# Nanobody swaps against an ArsR-type protein

The target is an HTH arsR-type domain-containing protein from Caldisericota, possibly a single domain of it.

Target sequence: MKEAKEVFNVLSSELSIRILRLVVGRGEPVCVCEFATALERPSYEISKSLKQLRKISFLCSKRRGKYNYYSVQKINDAAKAVVFDVVAKLKDEIFKEDLNRFVKEVCSVKKR

Starting nanobody, numbered sequentially: QVQLQESGGGLVQAGGSLRLSCAASGRTAGIRQMGWYRQAPGKERELVATILPMGDTVYADSVRGRFTIARDNAKNTVYLQMNSLNPEDTAVYYCNARALDDGDFPTYEYWGQGTQVTVSS

Here is the predicted structure of the unmutated complex.
């Protein structure tokens, strides 16, 4: 019961849903600055939501040099997996707008 | 390292169609998105269309409904079908890709050399 409450508490956040939807189905790691650009939100809000999404095991992070990147974590809870799949299929216009900004903006952290 | 080679550009009359191709070679396993940008004389480069590995697409408003992007993952090739062309579509079209080198961070951006598309009135 405690884990289920925590999942729904995290997913009550519009920002958490937009973060998750942006990453899900792509398989691509995304850094905080890319989230901030795509979602038009401050990095501190993004980081807070990312921490919550890690807590419920929806996202994981990896470090490379000075950058943290986030990607989908495999879910081993059937109830969480159903919720995850629902979010992945959301088609609201805001998700298209988020994706549009994401593909156009590349923060300079990716230059060789 | 990813190399991109465009083809299919040329001269076409207004109202006509062209199909651009961009083949990716090299370390293509890490490619996460491919697309097309264009740059007209005296203007900044702008996004035309992008396609993601799972099939999501993004189009510039100026080309929506006229251009279609498609991807052949087996060939690591993207295509841009351009219909109902008008002189304002005249530009150099650049293939673009973003990829994870060695299957890991960071993601890098790669550009082709460009192919000229000229639409005469």
């Amino acid at each position: 019961m405690k884990e289920a409450k925590e999942v729904f508490n995290v997913l009550s956040s519009e920002l958490s849903i937009r973060i998750l939807r942006l990453v899900v189905g792509r398989g691509e790691p995304v850094c905080v600055c890319e989230f901030a650009t795509a979602l038009e939100r401050p990095s501190y809000e993004i980081s807070k939501s990312l921490k919550q999404l890690r807590k419920i095991s929806f996202l994981c992070s990896k470090r490379r040099g000075k950058y943290n990147y986030y990607s989908v974590q495999k879910i081993n809870d059937a109830a969480k997996a159903v919720v995850f799949d629902v979010v992945a299929k959301l088609k609201d216009e805001i998700f298209k707008e988020d994706l549009n900004r994401f593909v156009k903006e590349v923060c300079s952290v990716k230059k060789r | 390292q990813v190399q991109l080679q465009e083809s299919g550009g040329g001269l076409v009359q207004a109202g006509g169609s062209l199909r651009l191709s961009c083949a990716a070679s090299g370390r293509t396993a890490g490619i996460r998105q491919m697309g097309w940008y264009r740059q007209a004389p005296g203007k900044e480069r702008e996004l035309v269309a992008t396609i993601l590995p799972m099939g999501d697409t993004v189009y510039a408003d100026s080309v929506r409904g006229r251009f279609t992007i498609a991807r052949d993952n087996a060939k690591n090739t993207v295509y841009l079908q351009m219909n109902s062309l008008n002189p304002e579509d005249t530009a150099v079209y650049y293939c673009n890709a973003r990829a994870l080198d060695d299957g890991d961070f960071p993601t890098y951006e790669y550009w082709g050399q460009g192919t000229q598309v000229t639409v005469s009135s």

All structures and binding outcomes here were predicted computationally, and none was measured experimentally.

## 1. Pro53, Asp104 and Tyr108

The first mutant changed proline 53 to threonine in CDR2, with aspartate 104 to serine and tyrosine 108 to arginine in CDR3. Pro53 had grazed the target's Arg26, Asp104 had formed a salt bridge with its Arg64, and Tyr108 had rested against its Lys110 and Arg112.

The mutant ranked far lower than the start and could not be placed reliably. Adding net positive charge near basic target residues may have hurt, though no swap was isolated.

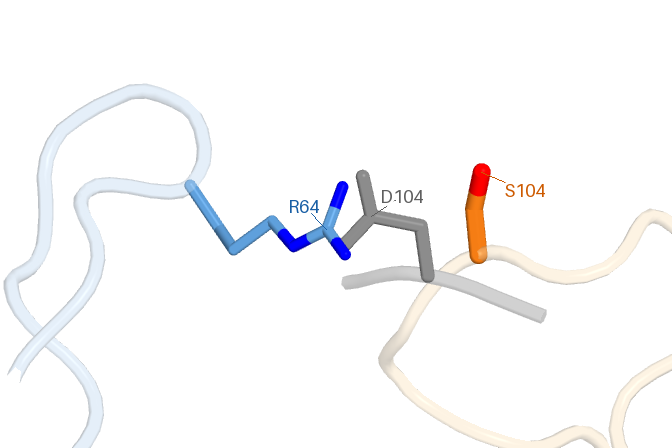
Aspartate 104 to serine beside the target's Arg64, with the old side chain gray, the new one orange and target residues blue. Dashes in these pictures mark polar contacts in a single prediction; the discussion ignores those that don't recur across predictions.

## 2. Val58, Phe105 and Tyr108

Valine 58 to glycine in CDR2 accompanied phenylalanine 105 to tyrosine and tyrosine 108 to asparagine. Val58 had touched the target's helical Leu99, Asn100 and Val103, Phe105 its Pro29 and Tyr69, and Tyr108 its Lys110 and Arg112.

This combination scored far below the start, with no dependable binding position. Each swap reduced hydrophobic character, a plausible shared cause.

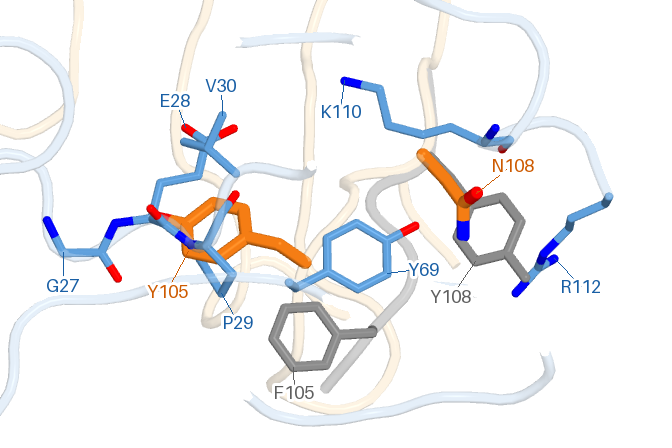
Phenylalanine 105 to tyrosine and tyrosine 108 to asparagine, overlaid on the earlier pose near the target's Pro29, Tyr69, Lys110 and Arg112.

## 3. Tyr110

In CDR3, tyrosine 110 to tryptophan enlarged a residue that had only brushed the target's Arg112. The mutant ranked far worse, and its placement was uncertain. So marginal a contact did not explain the drop.

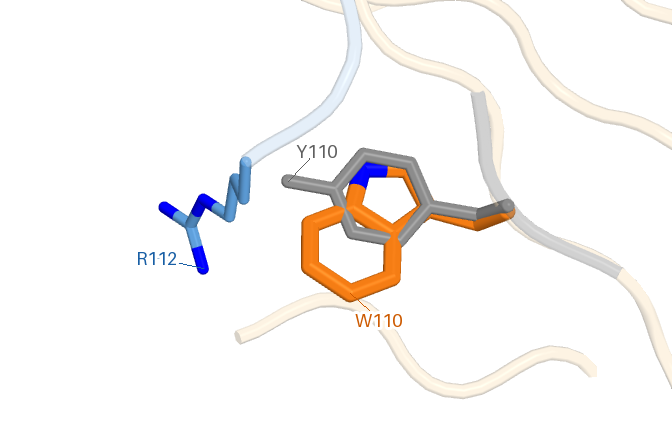
Tyrosine 110 to tryptophan, overlaid on the earlier pose beside the target's Arg112.

## 4. Asp56

Aspartate 56 to glycine removed a CDR2 side chain that had lain against the target's Leu99. Predicted binding was much weaker, without a trustworthy model of the complex. Glycine may have loosened the loop, or the negative charge may have mattered.

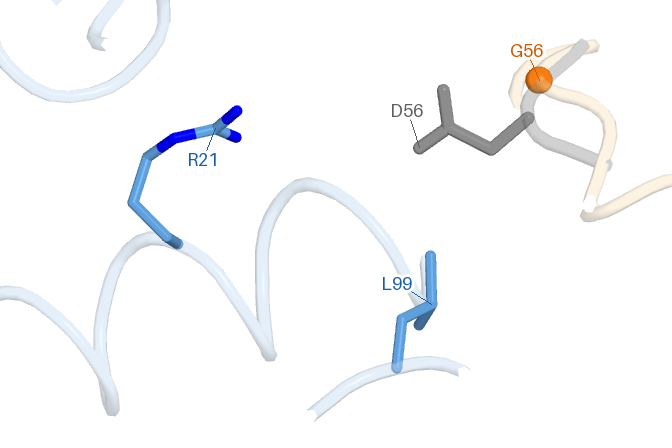
Aspartate 56 to glycine near the target's Arg21 and Leu99.

## 5. Leu52

Leucine 52 to arginine altered another CDR2 contact with the target's Leu99. It ranked far lower and yielded no convincing arrangement, so the starting design remained the current lead. A long, charged side chain probably suited this hydrophobic spot poorly.

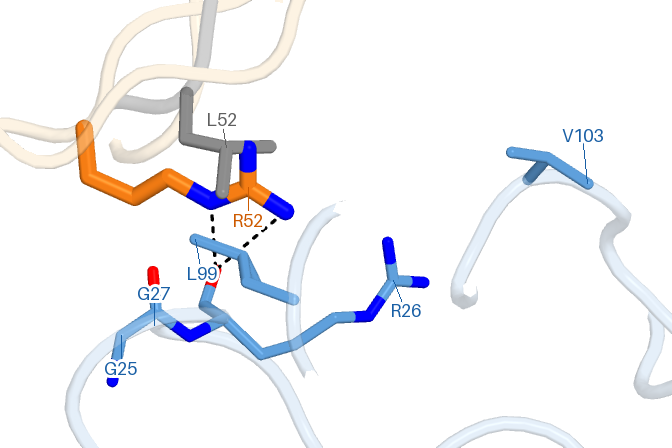
Leucine 52 to arginine near the target's Gly25, Arg26, Leu99 and Val103.

## 6. Met54

CDR2's Met54 had sat against the target's Gly25, at the end of a helix. With methionine 54 to isoleucine, the mutant scored above the start and became the current lead.

Ile54 kept that contact, while the binder's Leu52 lost its hold on the target's Leu99. The contacts offered no clear explanation, though a stiffer, branched side chain may have steadied the loop.

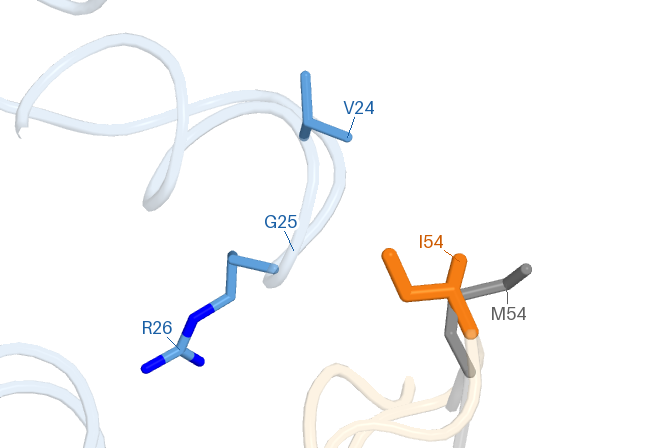
Methionine 54 to isoleucine beside the target's Val24, Gly25 and Arg26.

## 7. Thr107

Threonine 107 to valine replaced a CDR3 hydroxyl with a methyl group. Thr107 had touched the target's Val109 and made backbone hydrogen bonds with its Ser108 and Lys110.

The mutant ranked about level with the current lead and was set aside. Val107 kept these interactions and also leaned on the target's Ser108, suggesting that the hydroxyl contributed little.

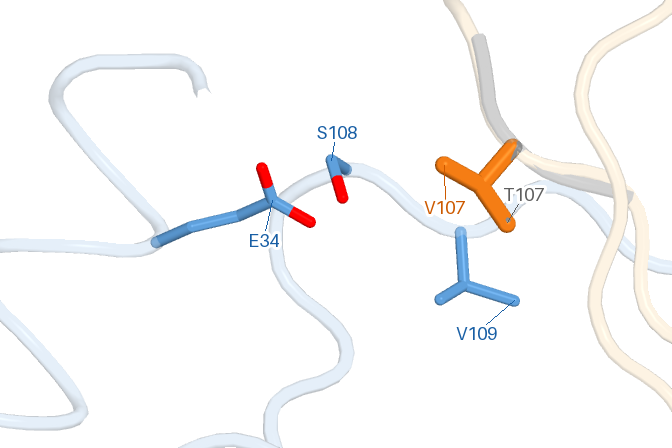
Threonine 107 to valine near the target's Glu34, Ser108 and Val109.

## 8. Leu100

Leucine 100 to arginine put a charge where CDR3 had met the target's Pro29. The mutant was predicted to bind more weakly and was dropped.

Arg100 gained a salt bridge to the target's Glu28 and a hydrogen bond to the Pro29 backbone, but lay near the positive Arg26. The binder's Arg32 also lost its own bond to that backbone. Repulsion and lost hydrophobic contact may have outweighed the new ion pair.

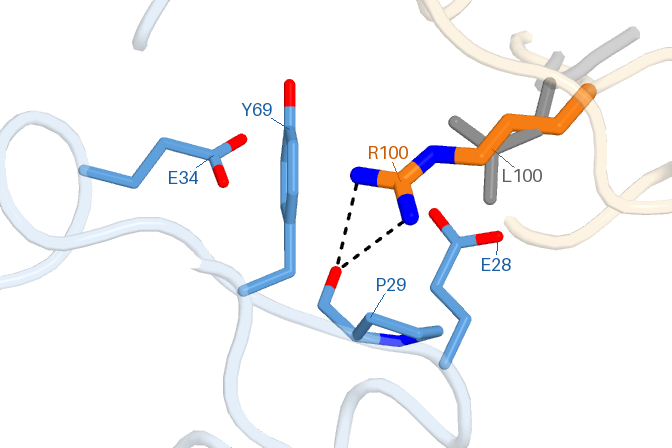
Leucine 100 to arginine near the target's Glu28, Pro29, Glu34 and Tyr69.

## 9. Arg32

Arginine 32 to serine shortened a CDR1 residue that had bonded to the target's Glu34 and Pro29 backbone while pressing against the like-charged Arg26. The ranking was essentially unchanged, and the current lead stayed.

Ser32 hydrogen-bonded to the target's Glu28, while the binder's Gln33 lost its bond to Arg26. Relief from repulsion may have offset the lost bonds.

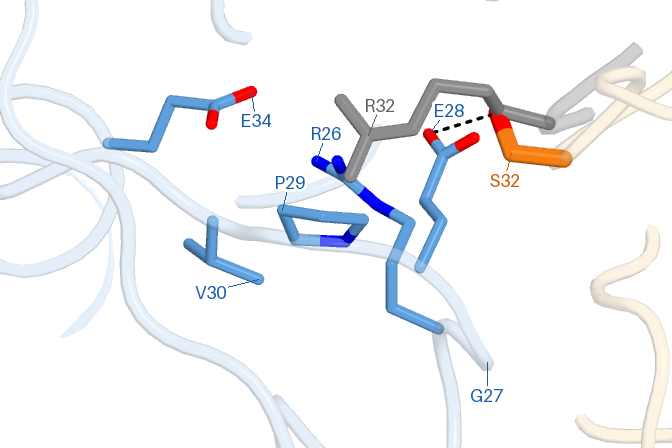
Arginine 32 to serine near the target's Arg26, Glu28, Pro29 and Glu34.

## 10. Thr57, Phe105 and Pro106

This mutant combined threonine 57 to methionine in CDR2 with phenylalanine 105 to tryptophan and proline 106 to isoleucine in CDR3. Thr57 had skimmed the target's Leu99. Phe105 had lain among target residues including Pro29, Val30, Cys31, Tyr67 and Tyr69, and Pro106 against Tyr67 and Lys110.

It ranked higher, and all three swaps entered the current lead. Trp105 spread across the target's Pro29 and strand residues Cys60, Ser61, Lys62, Tyr69, Tyr70 and Ser71. Ile106 met the target's Arg64 and Lys110, while Met57 had no consistent partner. CDR3 appeared to have reseated, but this mutant alone could not apportion credit.

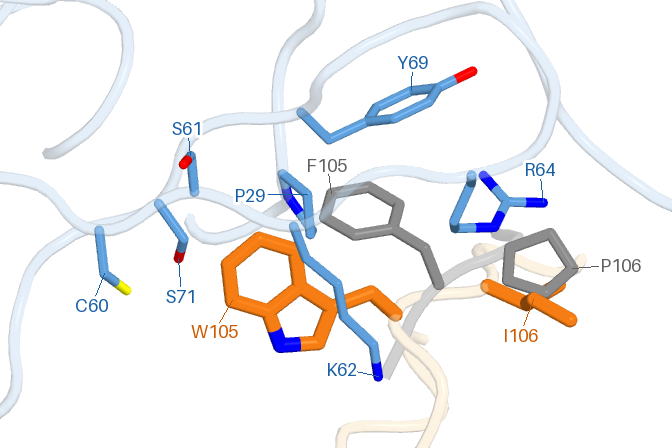
Phenylalanine 105 to tryptophan and proline 106 to isoleucine, with the old binder overlaid on the new pose near the target's Pro29, Lys62, Arg64 and Tyr69.

## 11. Trp105

Tryptophan 105 to phenylalanine restored the original ring at the residue spanning the target's Pro29 and strands. The reversal scored below the current lead, so tryptophan stayed.

Phe105 reached only the target's Lys62. The binder's Gly103 also lost its backbone hydrogen bond to Lys62, and Arg98 its contact with the target's Glu28. The larger ring probably filled this surface and anchored the loop.

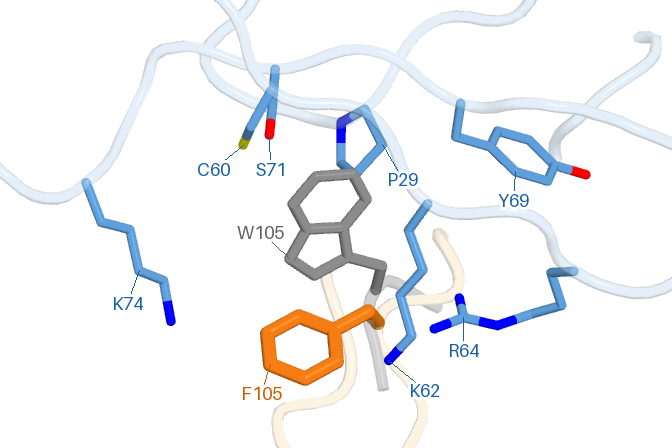
Tryptophan 105 to phenylalanine near the target's Pro29, Lys62, Tyr69 and Ser71.

## 12. Thr107

Threonine 107 to valine was made again, now alongside Trp105 and Ile106. Here Thr107 had touched the target's Val109 and shared a backbone hydrogen bond with its Lys110.

The mutant ranked better and became the current lead. Val107 lay against the target's Glu28, while the binder's Tyr108 and Glu109 lost contacts with the target's tail. Those changes did not explain the gain, but the swap's value apparently depended on the surrounding loop.

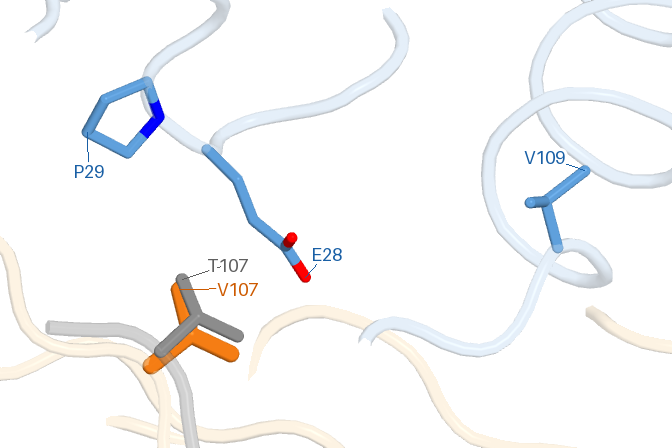
Threonine 107 to valine near the target's Glu28, Pro29 and Val109.

## 13. Arg32

Arginine 32 to aspartate reversed a CDR1 charge. Arg32 had by now rested on the target's Gly27 and Glu28, hydrogen-bonding to the Gly27 backbone.

The mutant ranked lower and was not kept. Asp32 made only glancing contact with Gly27. Since neutral serine had been tolerated earlier, an acid next to the target's Glu28 was the likelier problem.

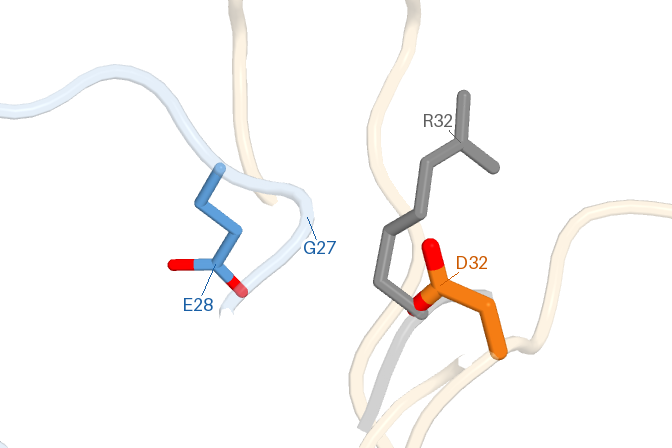
Arginine 32 to aspartate beside the target's Gly27 and Glu28.

## 14. Trp105

Tryptophan 105 to tyrosine placed a smaller, more polar ring where the indole had covered the target's Pro29 and strands. Binding was predicted to be far weaker, leaving the current lead unchanged.

Tyr105 hydrogen-bonded to the target's Ser71 but otherwise met only Pro29 and Lys62. As with phenylalanine, coverage shrank, and a hydrogen bond apparently could not replace it.

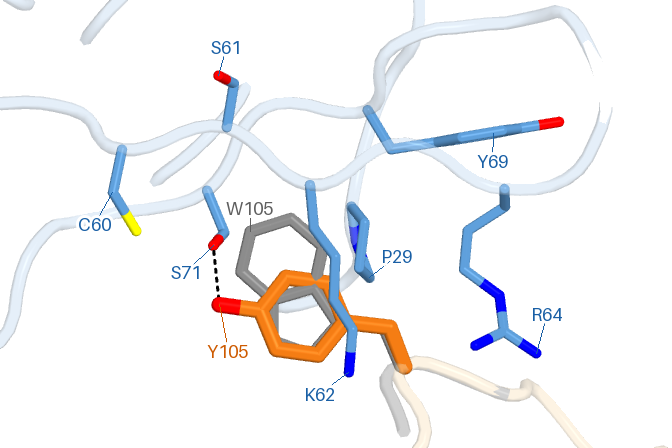
Tryptophan 105 to tyrosine near the target's Pro29, Lys62, Tyr69 and Ser71.

## 15. Gln33

CDR1's Gln33 had hydrogen-bonded to the target's Arg26. Glutamine 33 to tryptophan scored far below the current lead and was discarded.

Trp33 bonded to the Arg26 backbone and touched the target's Arg26, Glu28, Phe102, Val103 and Cys107. Despite these added contacts, its bulk may have crowded the interface.

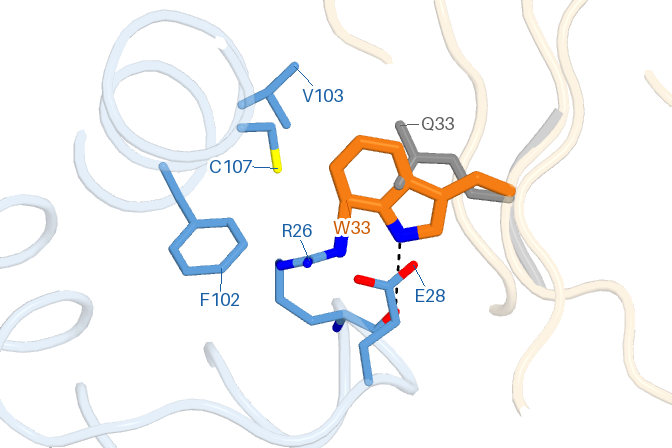
Glutamine 33 to tryptophan near the target's Arg26, Glu28, Phe102, Val103 and Cys107.

## 16. Leu52

Leucine 52 to valine trimmed a CDR2 residue then touching the target's Gly25, Arg26 and Leu99. The mutant was predicted to bind more tightly and became the current lead.

Val52 kept those partners. The binder's Ile54 shifted from the target's Val24 and Ala88 toward Arg21, and Thr50 left the target's Val103. Given arginine's earlier result, this position seemed to prefer a compact hydrophobic residue.

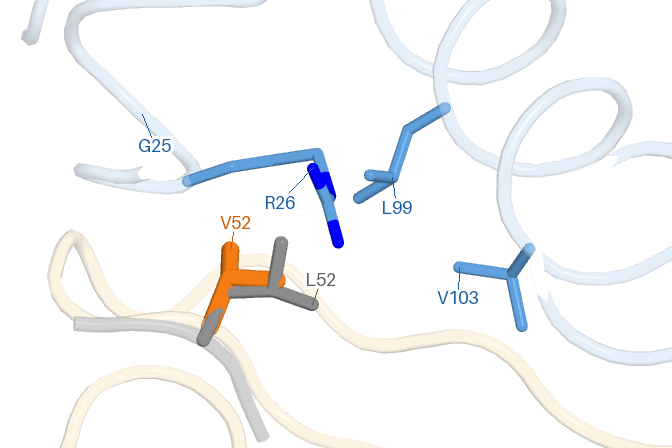
Leucine 52 to valine near the target's Gly25, Arg26, Leu99 and Val103.

## What this target wants

The best design carried Val52, Ile54, Met57, Trp105, Ile106 and Val107. It ranked far higher than the start, with a confidently predicted interface.

Final sequence: QVQLQESGGGLVQAGGSLRLSCAASGRTAGIRQMGWYRQAPGKERELVATIVPIGDMVYADSVRGRFTIARDNAKNTVYLQMNSLNPEDTAVYYCNARALDDGDWIVYEYWGQGTQVTVSS

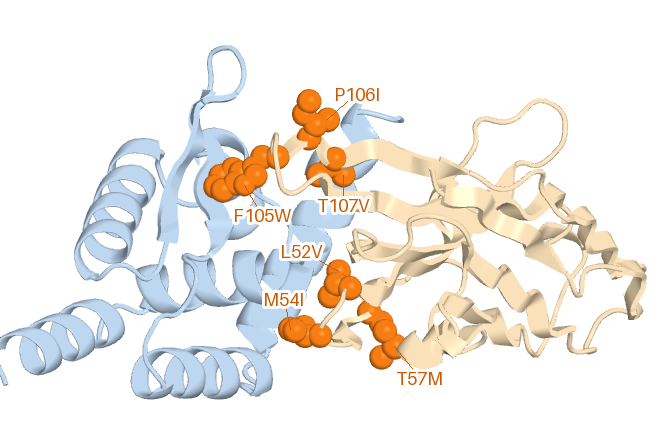
The final complex, with the target pale blue, the binder pale orange and side chains differing from the start as orange spheres.

The predictions favored tryptophan at binder position 105, covering the target's Pro29 and adjacent strands, with valine at 107 once the loop had changed. In CDR2 they favored branched hydrophobic residues at 52 and 54, around the target's Gly25. The binder's Val58 lay along the target's Leu99–Lys104 helix, but was never swapped alone.

Retaining Gln33, Asp56 and Leu100 in the binder was also favored. In the final model they met the target's Arg26, Arg21 and Pro29, respectively. Untested salt bridges joined framework Glu44 and Asp61 to the target's Lys111 and Lys104, and CDR3's Arg98 to its Glu28.

The predictions argued against arginine at binder positions 52 or 100, aspartate at 32, glycine at 56, tryptophan at 33 or 110, and smaller rings at 105. An added hydrogen bond or salt bridge did not make up for lost hydrophobic fit.